Researcher: Which surface does this nanobody cover? The target is a tyrosine specific protein phosphatases domain-containing protein from Gallionellaceae, possibly just one domain of it.

Target sequence: MPLKNVMFTGREQAESRHGWPDWAIISITEPDYYPANLQPGWHSVLRLEFDDIVETRDPYVLFTHQQARVIIEFVRECHIRSCEGILVHCKAGVSRSAAVAKWISEKHHLAFPAGYDLYNRHVYAVLRDEYMLG

Starting nanobody: QVQLVESGGGLVQAGGSLRLSCAASGRTGSVFWVGWFRQAPGKEREFVAVVDGSGGSTDYAHSVKGRFTISRDNAKNTVYLQMNSLKPEDTAVYYCAVFGLDSELRQLFYWGQGTQVTVSS

Here is the predicted structure of the unmutated complex.
Amino acid sequence: MPLKNVMFTGREQAESRHGWPDWAIISITEPDYYPANLQPGWHSVLRLEFDDIVETRDPYVLFTHQQARVIIEFVRECHIRSCEGILVHCKAGVSRSAAVAKWISEKHHLAFPAGYDLYNRHVYAVLRDEYMLG
Amino acid sequence: QVQLVESGGGLVQAGGSLRLSCAASGRTGSVFWVGWFRQAPGKEREFVAVVDGSGGSTDYAHSVKGRFTISRDNAKNTVYLQMNSLKPEDTAVYYCAVFGLDSELRQLFYWGQGTQVTVSS
């Protein structure tokens, strides 16, 4: 069954709801920060830690090609196992989660907010480039 | 369906203060994030500040931290940007935007019309 939906939101909204049994969640937090307190019930959970930056800047952690491969494989597994949707969250739901959701929406031909341009450019570009190489 | 109206812009001398308001109307919703963005002539729109649905979590662009404060009054569906110690570099059209999921779990993304802030030397 094809993946039908992708959405993105902030940490507060992600933590406030029970998991949807047919939906996976990708949880993005800052490195060495308290993990998101996700409620039970999600089909699958992927947790990643990286900062909202677009170029190397110590001590912050830039999104890597290896993290992109993990996301790509997770989304592929969700598609194969008939997940209905994927919710992606970060802190504010503006930049990092939007970049991942944008990439998913393009890969699977899903709705994404028209004119949304606030996504993290680096995260999006690395996902696009890593998928094309694989 | 959320409509956003910004107000409070104007002309002010450097070192002065302004308070911008972003009033949301339309369907009463869930808790959603609201942000302020600005665009100076010939430049791309840039992030200024954001506040979460409860008002408990905020974030700011590096250039405004310590001078600008974002807050919200959920009883009035209004978000404020208090801008102190204004500089000519703060001159721009200021926009508010909403994002997140509404109470019907639909993806939100709406801009306001913008309000002009001009800071003179």

Modeller: It covers a strand and helix near the target's N terminus, plus the loops around target K91 and Y116. Numbering is sequential along each chain, with no antibody scheme. Structures and binding effects alike are computed, so they may be mistaken.

Researcher: What does S54R/F109E do to the starting design, our reference?

Modeller: It is predicted to diminish binding greatly. In the reference, S54 in CDR2 hydrogen-bonds to target E12, and F109 in CDR3 rests against target P113 and Y116. The variant has no reliable pose. A charge may suit those rings poorly, but the two changes cannot be separated here.

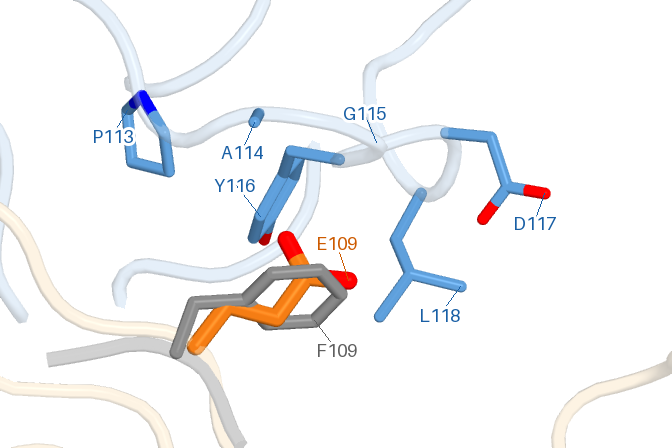
F109E laid onto the earlier pose near target P113, Y116 and L118, with the old side chain gray, the new one orange and target residues blue. These views use one predicted model apiece and draw its polar contacts as dashes; the discussion ignores those that don't recur across predictions.

Researcher: And S103L/L105P, both in CDR3?

Modeller: This pair is predicted to diminish binding sharply. S103 has no stable contact to lose, while L105 lies against target W20. The variant's placement is uncertain. Proline restricts the backbone and could distort the loop, though the added leucine might also be responsible.

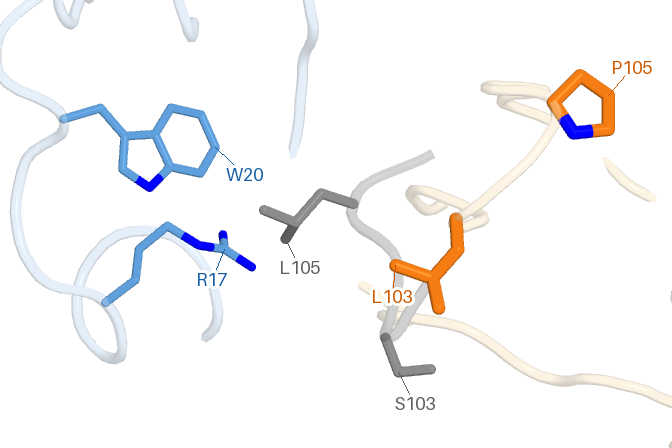
S103L/L105P laid onto the earlier pose, with target R17 and W20.

Researcher: What about F32L in CDR1?

Modeller: Predicted binding is essentially unchanged. Either side chain only grazes target Q13, so the ring seems to contribute little in this pose. Binder F109 picks up a contact with target L118, but the reference stays.

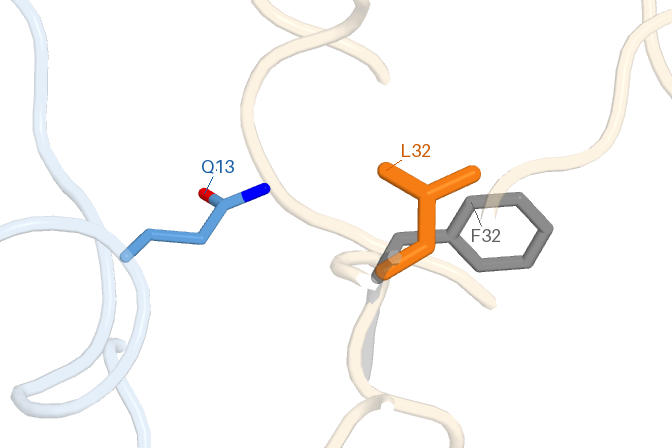
F32L beside target Q13.

Researcher: How does F109K fare?

Modeller: Alone, it is predicted to diminish binding greatly. The phenylalanine that lies against target P113 and Y116 is gone, and no dependable pose emerges. Both charged replacements accompany a large loss, which suggests this patch needs a nonpolar partner.

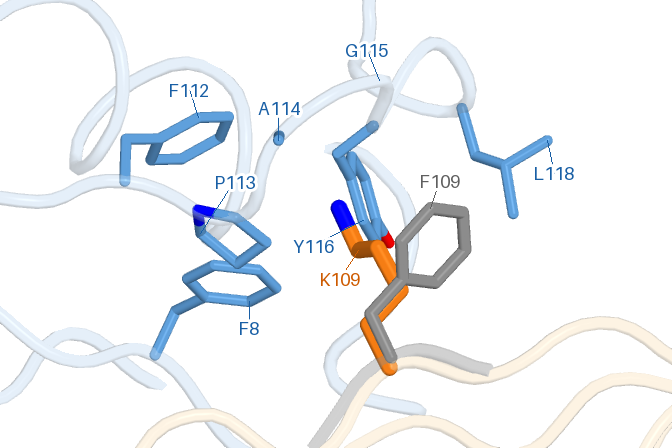
F109K laid onto the earlier pose, with target F8, P113, Y116 and L118.

Researcher: What happens with D52Y in CDR2?

Modeller: It is predicted to leave binding about level. D52 sits near the like-charged target E12, whereas tyrosine meets target A92 and the pose shifts. Binder W33 gains target V94, and binder F99 trades V94 for target F8 and P113. Binder L101 loses target T9 and its backbone hydrogen bond to target Q13. Gains and losses may cancel.

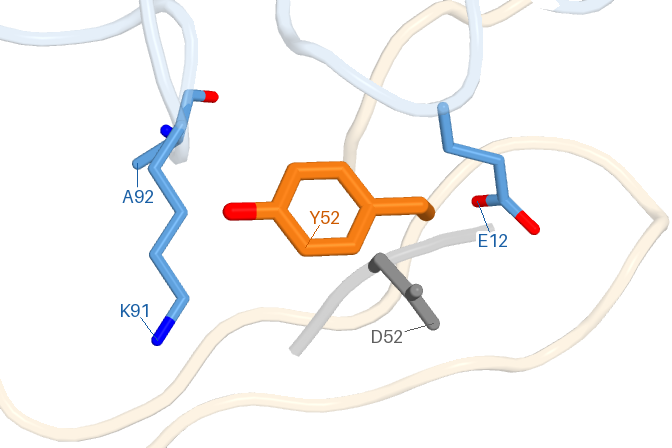
D52Y with target E12, K91 and A92.

Researcher: And L105G?

Modeller: That change is predicted to boost binding, and the variant becomes the reference. Leucine's contact with target W20 disappears, and glycine merely brushes target M7 and R17, so contacts do not explain the gain. Glycine may let CDR3 adopt a more comfortable shape, which proline might prevent.

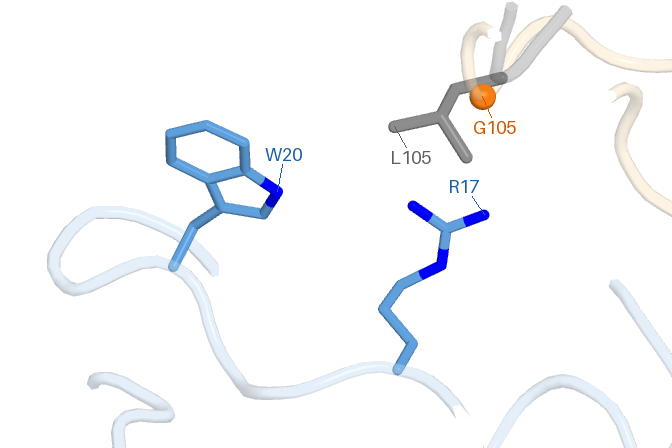
L105G with target R17 and W20.

Researcher: With G105 in place, what does G55K do in CDR2?

Modeller: It is predicted to boost binding greatly, so it is carried forward. G55 has no lasting contact, while K55 lies along target E12 and hydrogen-bonds to it through its own backbone. A positive charge plausibly suits this acidic spot, although no salt bridge appears.

The pose also shifts. Binder F32 now meets target M7, T9 and Q13, while binder W33, F99 and L101 lose target A92, V94 and T9, respectively. The benefit may come partly from this reseating.

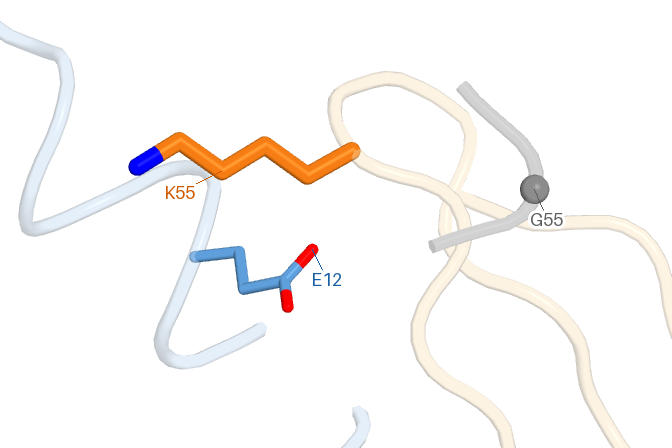
G55K beside target E12, with the old binder laid onto the new pose.

Researcher: What about D52L on this reference?

Modeller: Leucine is predicted to diminish binding steeply. It keeps aspartate's contact with target E12, removes the like-charge pairing and reaches target A92. Binder S54 gains a hydrogen bond to E12, while binder F32 loses target M7. Little of that explains so large a drop. Aspartate may support CDR2 in this pose, since tyrosine is tolerated before K55 arrives.

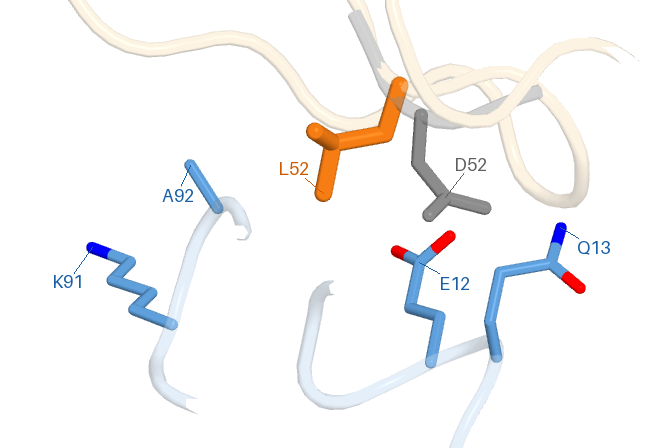
D52L with target E12, Q13, K91 and A92.

Researcher: How does L101E in CDR3 compare?

Modeller: Binding is predicted to hold steady. L101 only skims target M7 and R17 here, and glutamate forms a salt bridge with R17. The attraction may just repay the cost of stripping water from the charges. L101 stays.

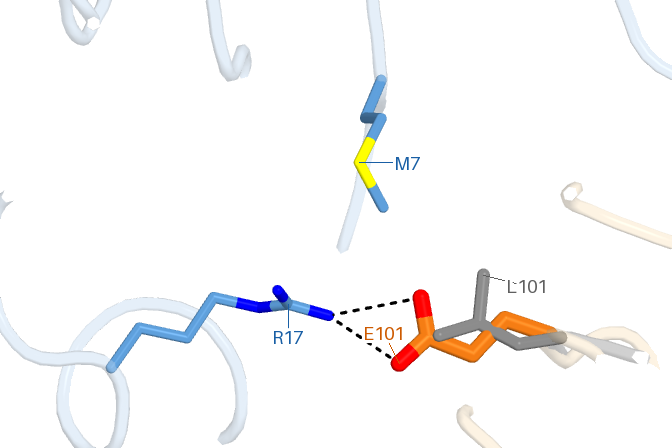
L101E with target M7 and R17.

Researcher: And F32L/F99L?

Modeller: Together they are predicted to boost binding, giving a new reference. In CDR3, L99 keeps phenylalanine's contacts with target F8, P113 and Y116. L32 gives up close contact with target M7, T9 and Q13 and only brushes target F8 and Q13. Binder Q107 gains contact with F8, and binder V31 loses its backbone hydrogen bond to Q13.

Leucine may fit more easily among the target's rings. However, F32L alone is neutral only in an earlier pose, so neither change can take the credit.

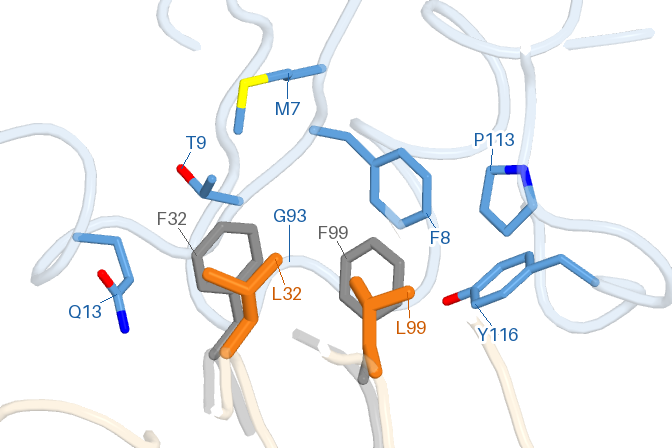
F32L/F99L with target M7, F8, T9, Q13, P113 and Y116.

Researcher: What does L108I do in CDR3?

Modeller: Predicted binding hardly moves. Both isomers sit at the fringe of target P113, where branching probably matters little. Binder L101 loses contact with target M7, and the reference stands.

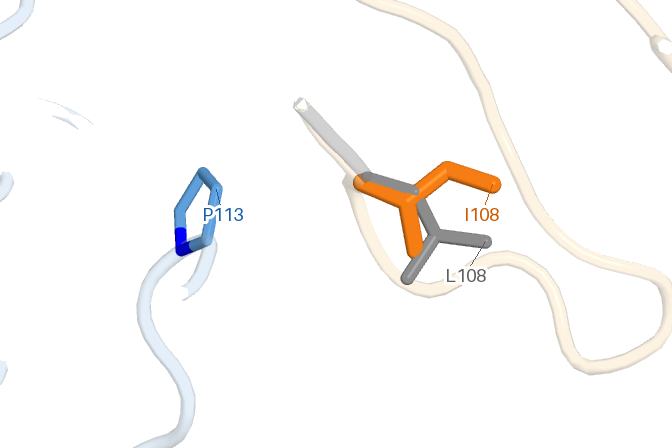
L108I beside target P113.

Researcher: What about S57L in CDR2?

Modeller: It is predicted to make no real difference. Serine hydrogen-bonds to target E12. Leucine bonds to it through the backbone instead and lies against target E12 and K91, perhaps compensating for the missing hydroxyl. S57 stays.

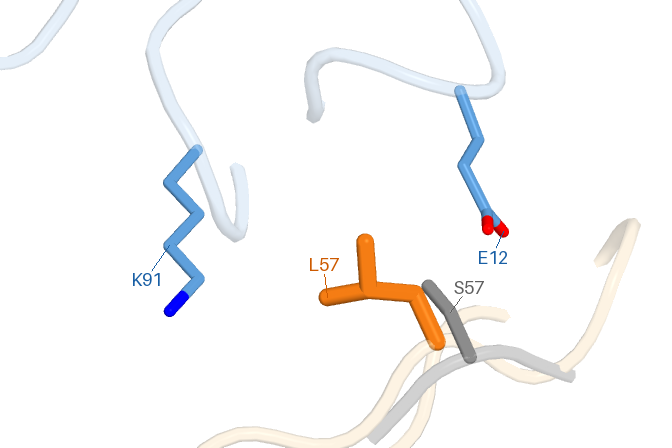
S57L with target E12 and K91.

Researcher: And L108V?

Modeller: The prediction is for similar binding. Valine, like leucine, scarcely reaches target P113, and binder L101 again loses target M7. The shorter side chain apparently costs little, but it is not adopted.

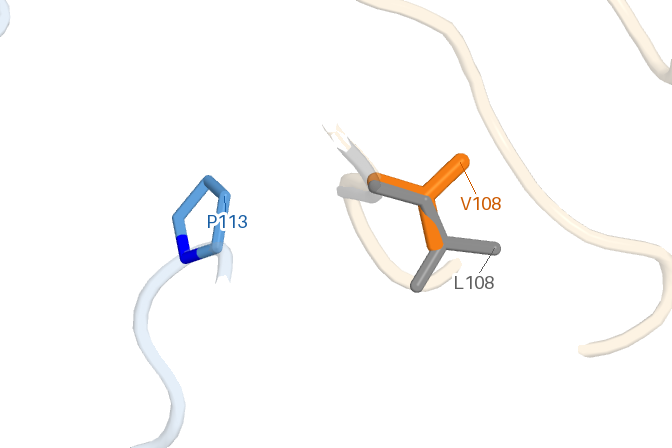
L108V beside target P113.

Researcher: How does D52E/S57K fare?

Modeller: This variant is predicted to diminish binding. E52 reaches target G10 and hydrogen-bonds to the backbone of target E12, yet remains close to that residue's negative charge. K57 replaces serine's hydrogen bond to E12 with a backbone one and forms no salt bridge. Longer side chains may crowd this spot, though either change could be the cause.

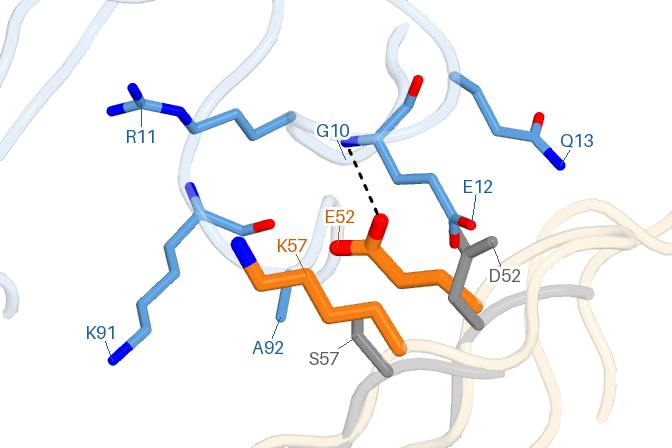
D52E/S57K with target G10, E12, K91 and A92.

Researcher: What happens with L32V/D59E?

Modeller: Binding is predicted to stay much the same. Where L32 makes only glancing contacts, V32 meets target T9 and hydrogen-bonds to target Q13 through its backbone. In CDR2, E59 preserves aspartate's contact and salt bridge with target K91 and adds target A92. Either acid seems able to serve, and the reference is unchanged.

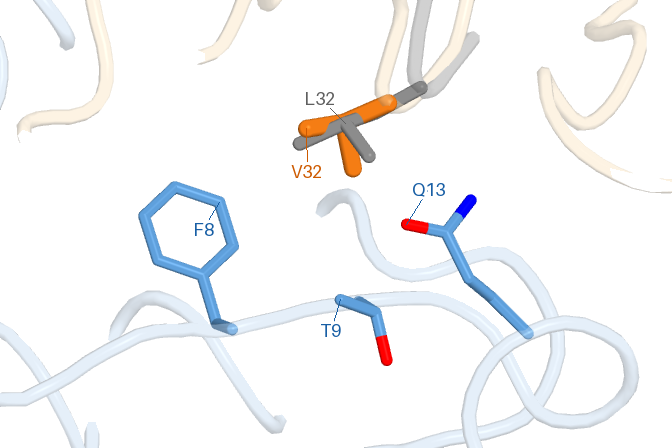
L32V with target F8, T9 and Q13.

Researcher: And F109L?

Modeller: It is predicted to leave binding about where it is. Leucine keeps phenylalanine's contacts with target Y116 and L118 but loses target G115, while binder L99 loses target P113. Set beside the charged replacements, this suggests that nonpolar character matters more than a ring. F109 stays.

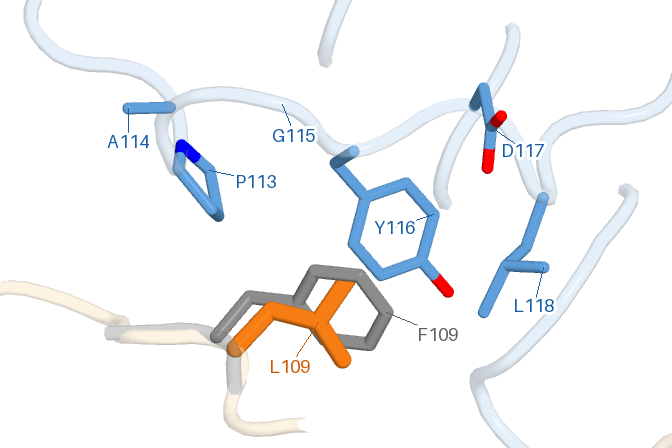
F109L with target P113, G115, Y116 and L118.

Researcher: What does L32F/L108A do?

Modeller: No appreciable change in binding is predicted. Unlike leucine, F32 lies against target T9, and the backbones of binder F32 and V31 hydrogen-bond to target Q13. A108 remains marginal to target P113. Binder W33 loses target L118, and binder L101 loses target M7. Restoring F32 without evident cost hints that F99L drives the earlier gain, although L108A clouds the comparison.

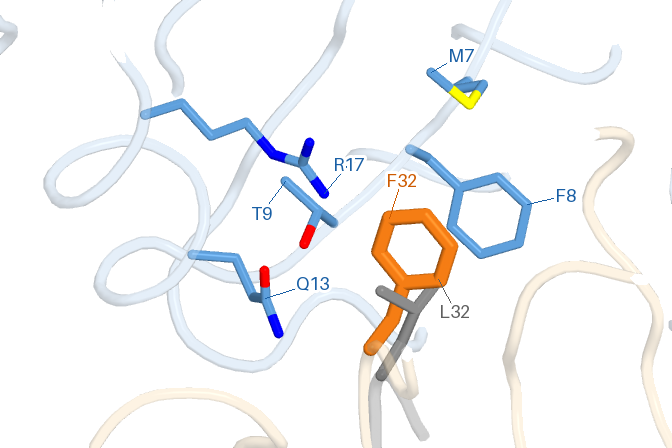
L32F with target M7, F8, T9, Q13 and R17.

Researcher: Which design comes out best overall?

Modeller: The one carrying F32L/G55K/F99L/L105G. It is predicted to bind far better than the start, and its interface is modelled with confidence.

Final nanobody: QVQLVESGGGLVQAGGSLRLSCAASGRTGSVLWVGWFRQAPGKEREFVAVVDGSKGSTDYAHSVKGRFTISRDNAKNTVYLQMNSLKPEDTAVYYCAVLGLDSEGRQLFYWGQGTQVTVSS

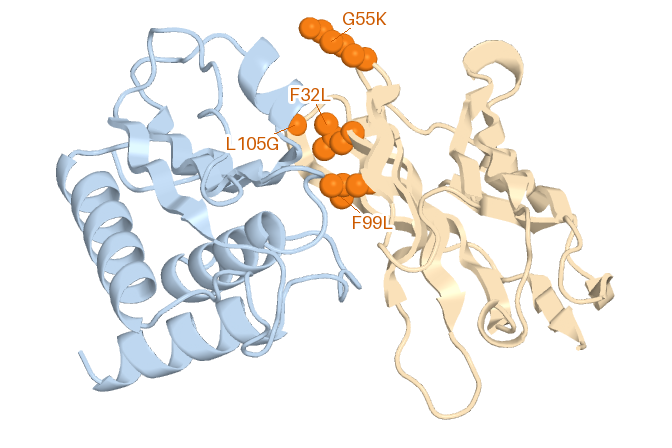
The final complex, with the target pale blue, the binder pale orange and side chains that differ from the start as orange spheres.

Researcher: So what does this target want from a binder?

Modeller: The predictions favor nonpolar cover over target F8, V94, P113, Y116 and L118. Binder L99 and F109 supply it together with W33 and framework residues F37 and W111, and leucine also serves at 109. Binder W33 and Q107 add hydrogen bonds to the backbones of target G93 and F8, respectively, although W33, F37, Q107 and W111 are never varied.

At the charged edge, the predictions favor binder K55 against target E12, with D52 retained and S57 or leucine alongside. An acid at binder 59 pairs with target K91. In CDR3, glycine is preferred at 105, while binder positions 32, 101 and 108 tolerate the alternatives tried in the models.

They disfavor charge at binder 109, leucine at 52, and the pairs S103L/L105P and D52E/S57K. An extra salt bridge or the removal of a like-charge pairing does not by itself assure stronger predicted binding.